The starting design was a 117-residue nanobody set against a largely helical face of ribonuclease VapC from a Flavobacteriales bacterium, with all three CDRs in contact.

Target sequence: MSGESLVLDTNVALFLLRGDRSAADAIAGQRVVISFITYMELLSKPGMSRAETKAVTAFVNEWPMIELDARIMEEAIRLRKTYRLKIPDAIVAATALTQQIPLLTADGDFERIKDEVAVLMYEV

Starting nanobody: QVQLVESGGGLVQPGGSLRLSCAASRSTIRYWDVGWYRQAPGKERESVASHFYGQPPEYADSVKGRFTISRDNAKNTVYLQMNSLKPEDTAVYYCTTKGLLTPRESWGQGTQVTVSS

The two are predicted to dock like this:
């Protein structure tokens, strides 16, 4: 198999959808997965037309989604307490941690967890 | 802002074939809707082929079975394969794209296709 796996946060997924070439280059040759919370955030974005919803649905179905389970939940609780993350960020971080794969993100709040999770910062 | 450049047009005899290319730069169009329009002299632009992301291609009735839209994501390029060309296919062909959550379509400069004996 070529490439390593990456977890994307919601913002990076949005940059890809908007055609950002740097985001596309960052995932080139990589397997991408998304967390359950990223799935929810993308599909619940207010103001999407029917066509936009179909496109976002096709996008999220292109990638494996990691469901929220007890292991991810326990790690999200711990990471939130330890690093003062918001709940959605803690779930994303816990997903990356339990899957043992890097998180690609534009959110500087994830700098806090670099001791436990390989965090790849995408510059906007 | 995405930039689109069409190529591959030219003069061809009836029954011939051409492949148009539309190279996109400054943005990846992998997850975008794409299409081809054409405009003959003195006529309005008309849709020829479209490919909405995640859906099958659609075609104008006048070109079904003869034209095929496709993409190459690695080259960030859209194609229009045109077979069994007829004089009424003579037009300037334009590539279009529309990204998710963008307010309007982007258009290329166009490429001339002329079908005549």

Numbering is sequential along each chain, with no antibody scheme applied. All structures and outcomes here came from computation, and none was measured experimentally.

In the binder's CDR1, Thr28 made a backbone hydrogen bond with target Gly19, Arg30 formed a salt bridge with Glu62, and Tyr31 lay against Leu16, Leu17 and Phe59. Trp32 covered Arg18 and Gly19 and hydrogen-bonded to the Leu17 backbone. CDR2's Tyr53 rested on Ala55, Ala58 and Phe59 and hydrogen-bonded to Glu62, while CDR3's Leu100 met Leu17, Glu52 and Ala55. Mutations below are always in the binder, and their contact partners are in the target.

Thr28Ser + Tyr53Phe ranked about level with the start, which remained the incumbent. Ser28 kept the backbone bond to Gly19 but lost Ala24. Phe53 stayed on Ala58 and Phe59, giving up Ala55 and the Glu62 hydrogen bond, so the tyrosine hydroxyl appeared dispensable here.

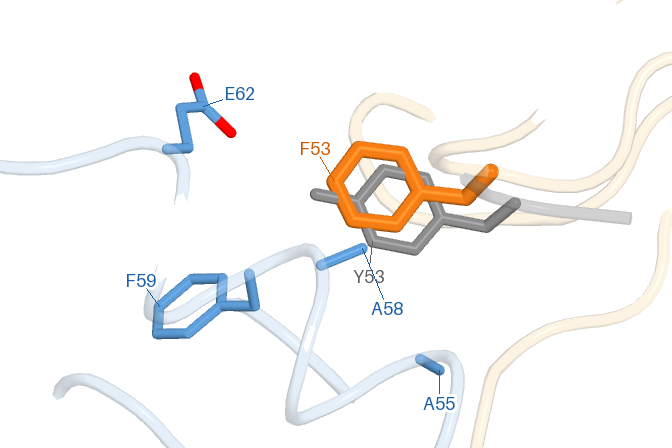
Tyr53Phe beside target Ala55, Ala58, Phe59 and Glu62, with the old side chain gray, the new one orange and the target blue. Only one of the repeated predictions is pictured each time, with dashes for its possible hydrogen bonds; only those that persist from model to model count as bonds in the text.

Arg26Thr + Trp32Glu + Leu101Met scored far below the incumbent and could not be placed reliably on the target. Arg26 and Leu101 had only grazed the surface. Putting a charge where Trp32 had covered Arg18 and Gly19 may have hurt, but none of the three was tested alone.

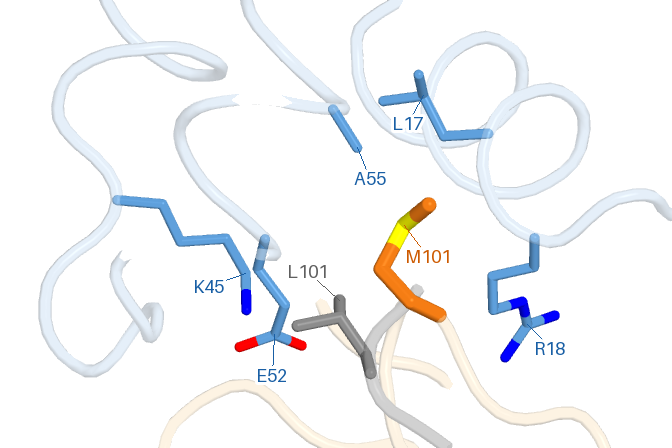
Leu101Met near target Leu17, Arg18 and Glu52.

Thr28Ser + Leu100Val was predicted to be advantageous and became the incumbent. Ser28 again held Gly19, while the shorter Val100 left Glu52 and only brushed Leu17 and Ala55. Tyr31 picked up Trp63, and Tyr53 lost Ala55. A smaller residue at 100 may have let CDR1 settle better, though the lighter contacts do not themselves explain the gain.

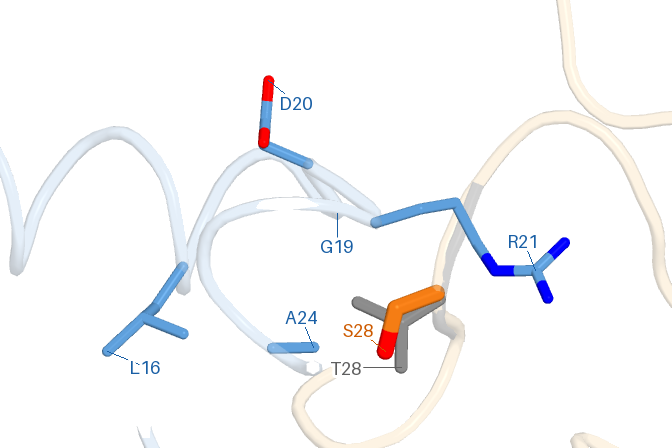
Thr28Ser near target Gly19, Arg21 and Ala24.

Tyr31Phe + Gly99Pro + Glu105Gly ranked higher still and was carried forward. Phe31 kept Leu16, Phe59 and Trp63 and lost Leu17, which Leu101 now packed against. Neither CDR3 mutation made a lasting contact. Phenylalanine suits such a nonpolar patch and proline may have stiffened the loop, but their shares could not be separated.

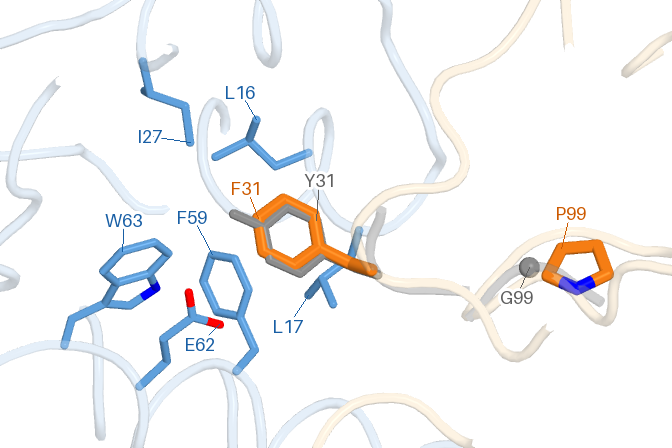
Tyr31Phe and Gly99Pro, with target Leu16, Leu17, Phe59 and Trp63.

Ser27Trp + Tyr53Arg was expected to be a much weaker binder, with no dependable pose. Tryptophan added considerable bulk where Ser27 had skimmed Gly19 and Arg21. Arginine could in principle pair with Glu62, but it removed the ring that had lain on Ala58 and Phe59.

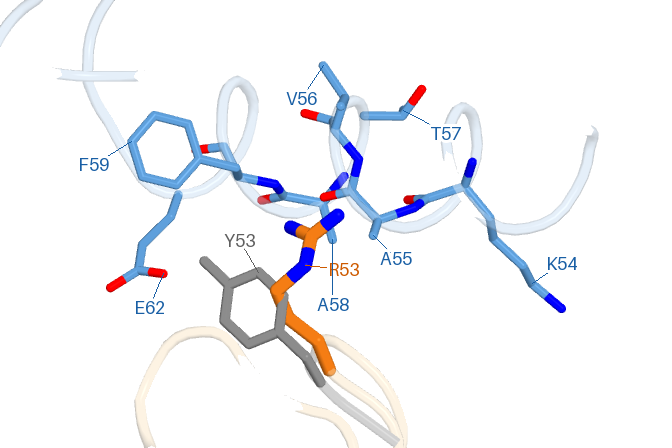
Tyr53Arg laid onto the earlier design's pose, near target Ala58, Phe59 and Glu62.

Ser27Gly + Leu101Ser also ranked far lower, and its placement was uncertain. Leu101 had been resting on Leu17 and Glu52, and a small polar serine would offer little of that cover. Glycine may also have loosened CDR1.

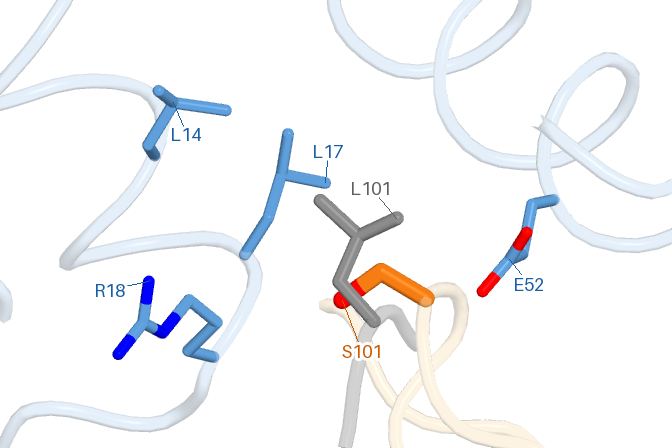
Leu101Ser laid onto the earlier design's pose, near target Leu17, Arg18 and Glu52.

Phe31Tyr + Tyr53Arg was predicted to be severely damaging and gave no trustworthy complex. Both original rings had touched Phe59. Since tyrosine at 31 had been compatible with earlier poses, suspicion fell mainly on Arg53, now present in two large losses.

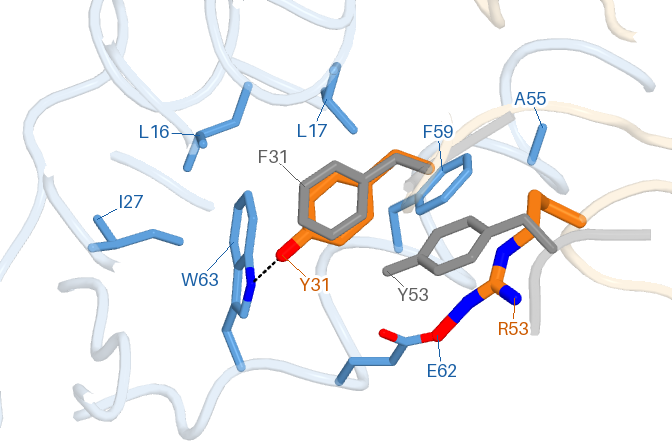
Phe31Tyr and Tyr53Arg around target Leu16, Phe59, Glu62 and Trp63.

Ser28Phe + Tyr53Leu scored well below the incumbent, again without a settled pose. Phenylalanine may have crowded the close backbone approach to Gly19. Leucine, although hydrophobic, offered neither a flat ring for Ala58 and Phe59 nor a hydrogen bond for Glu62.

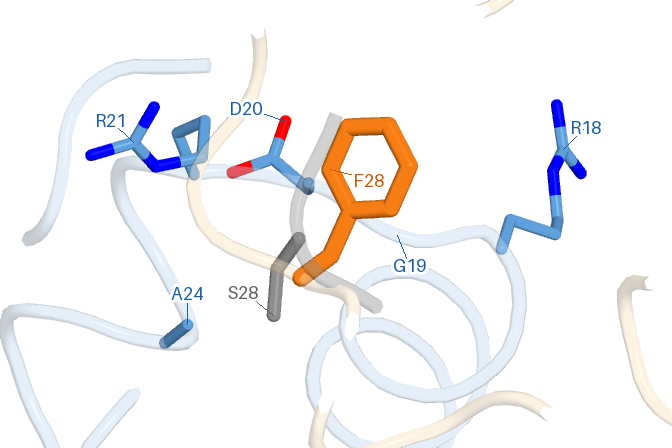
Ser28Phe laid onto the earlier design's pose, near target Gly19, Arg21 and Ala24.

Ser27Ala + Leu101Val ranked much lower. This design did yield a pose, in which Ala27 grazed Gly19 and Arg21 just as serine had. Val101, however, left Leu17 and Glu52 for Arg18. That was the clearer change, suggesting that leucine's reach mattered.

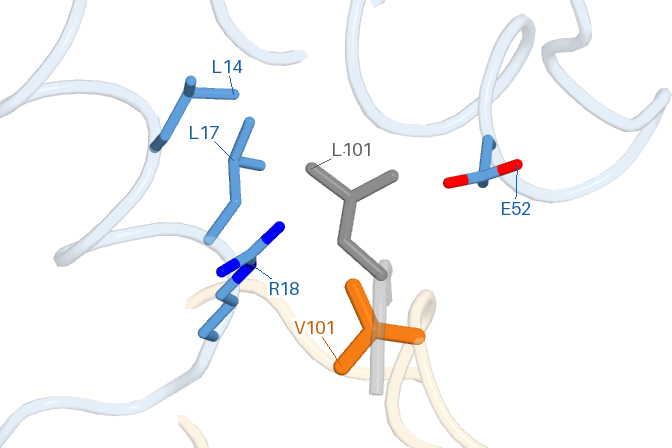
Leu101Val among target Leu17, Arg18 and Glu52.

Phe52Pro + Thr102Val was expected to be a stronger binder and took over as incumbent. Val102 lay on Arg18 as threonine had, perhaps better matching the nonpolar stem of that side chain. Position 52 had no stable contact before or after, but Gln55 gained one with Lys54, possibly because proline reshaped CDR2.

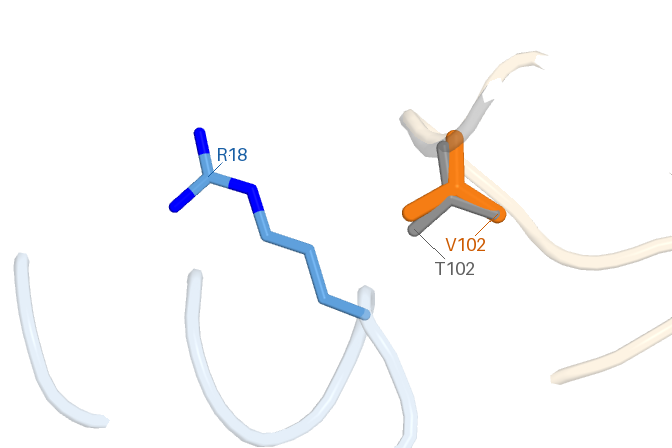
Thr102Val beside target Arg18.

Tyr53Trp + Val100Leu scored far below that design and could not be positioned with confidence. Tyr53 had been on Ala58, Phe59 and Glu62, and Val100 on Leu17 and Ala55. Enlarging both may have overfilled the space along that helix. Leucine at 100 had fitted in the starting design, which made tryptophan the likelier problem.

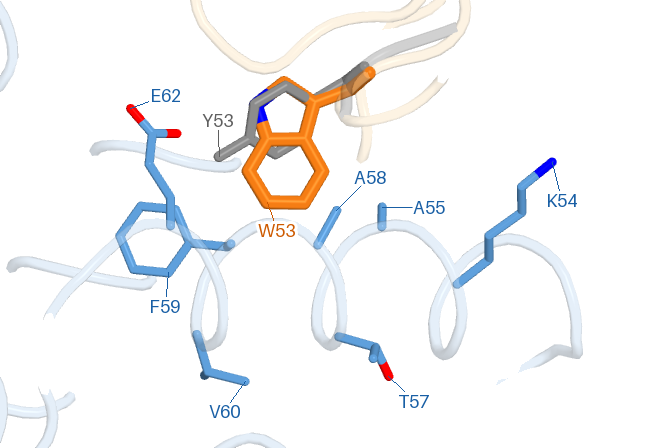
Tyr53Trp laid onto the earlier design's pose, near target Ala55, Ala58, Phe59 and Glu62.

Trp32Ser + Pro56Ser ranked far higher and became the incumbent. Trp32's bond to the Leu17 backbone and its packing on Arg18 and Gly19 disappeared, and neither serine held a steady contact. Framework Ser25 gained a backbone hydrogen bond to Arg21. These changes hardly explain so large a gain. Removing the indole may have let the other loops move closer, or Ser56 may have relaxed CDR2. The earlier loss involving Glu32 had evidently not meant that tryptophan was required.

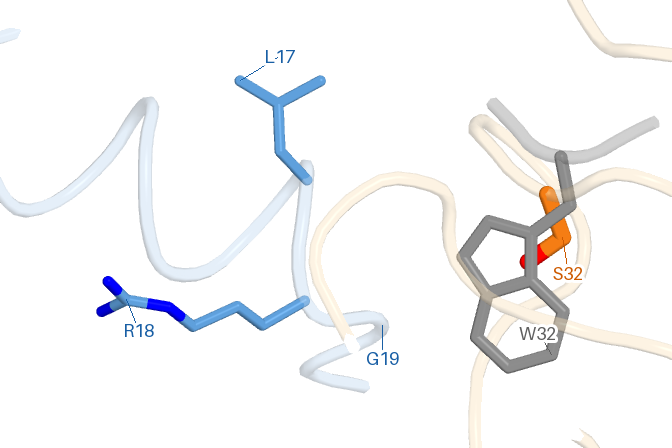
Trp32Ser near target Leu17, Arg18 and Gly19.

Ser28Ala + Gln55Ser was predicted to be tolerated, with no real gain, so the incumbent stayed. Ala28 preserved the Gly19 backbone bond and the contact with Arg21, as one would expect if the main chain did the work. Ser55 still hydrogen-bonded to Lys54 but no longer packed against it.

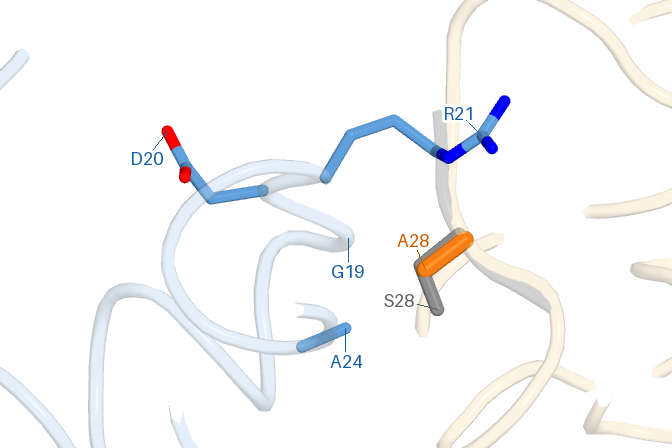
Ser28Ala near target Gly19 and Arg21.

Pro99Leu + Leu101Phe scored below the incumbent. Pro99 by now lay on Arg18 and Gly19, and leucine did the same. Phe101 kept Leu17, Glu52 and Val56 but lacked Leu101's backbone hydrogen bond with Leu17. Val100 gained Ala51 and Glu52, while the Ser25 bond to Arg21 and Gln55's hold on Lys54 vanished. The extra bulk probably shifted the binder.

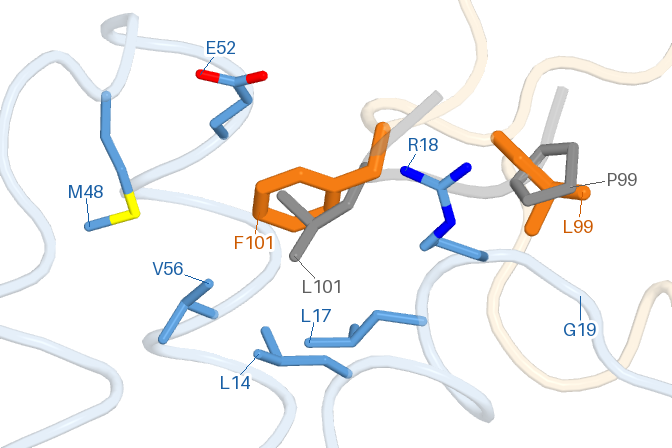
Leu101Phe and Pro99Leu, with target Leu17, Arg18, Gly19, Glu52 and Val56.

Phe31Tyr + Tyr53Val was expected to be a weaker binder. Tyr31 formed hydrogen bonds with Glu62 and Trp63 but no longer reached Ile27. Val53 retained only Ala55, losing Ala58, Phe59 and Glu62. Arg30 gained Trp63, while Gln55 lost its Lys54 bond and Leu101 lost Val56. The new polar contacts apparently did not repay the lost packing.

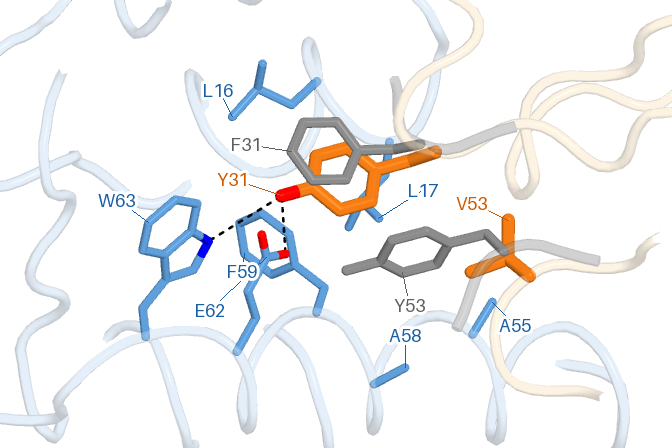
Phe31Tyr and Tyr53Val, with target Ala55, Ala58, Phe59, Glu62 and Trp63.

Ser27Phe + Ser28Val ranked lower. Phe27 only skimmed Arg18 and Gly19, whereas serine had sat against Gly19. Val28 kept the backbone bond and Arg21 and added packing on Gly19 and Ala24, but Leu101 slipped off Val56. Added bulk in CDR1 may have come at CDR3's expense.

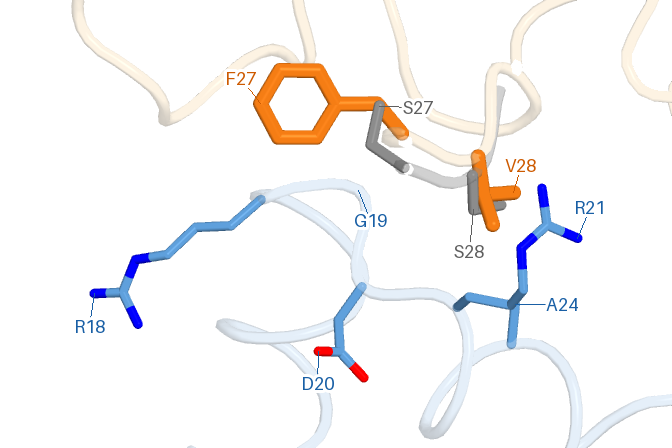
Ser28Val and Ser27Phe near target Arg18, Gly19, Arg21 and Ala24.

The best design overall was therefore the one completed by Trp32Ser + Pro56Ser, which also carried Thr28Ser, Tyr31Phe, Phe52Pro, Gly99Pro, Leu100Val, Thr102Val and Glu105Gly. It ranked far above the start and had a confidently predicted interface.

Final nanobody: QVQLVESGGGLVQPGGSLRLSCAASRSSIRFSDVGWYRQAPGKERESVASHPYGQSPEYADSVKGRFTISRDNAKNTVYLQMNSLKPEDTAVYYCTTKPVLVPRGSWGQGTQVTVSS

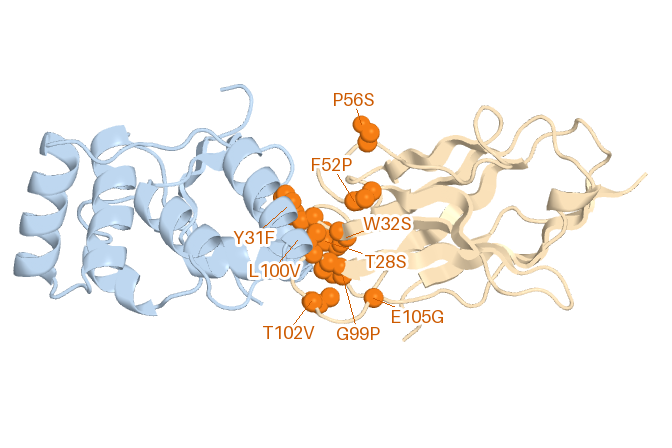
The whole final complex, with the target pale blue, the binder pale orange and side chains that differ from the start as orange spheres.

For this target, the predictions favored six-membered aromatic rings around Phe59. Binder Phe31 filled the patch that also includes Leu16, Leu17, Ile27 and Trp63, while Tyr53 covered Ala55 and Ala58, with phenylalanine tolerated there in an early design. Arg30 and Tyr53 engaged Glu62, and a polar residue at 55 reached Lys54.

Along target Leu17 to Arg21, they favored close backbone contact and modest side chains: serine at 27, serine or alanine at 28, and serine at 32. In CDR3, Val100 and Leu101 both made backbone bonds with Leu17, Leu101 reached Glu52 and Val56, and Pro99 and Val102 lay on Arg18.

The predictions argued against bulky residues at 27 and 28, tryptophan or non-aromatic residues at 53, and replacing Leu101. Because mutations always came in groups, these preferences remained inferences about individual positions.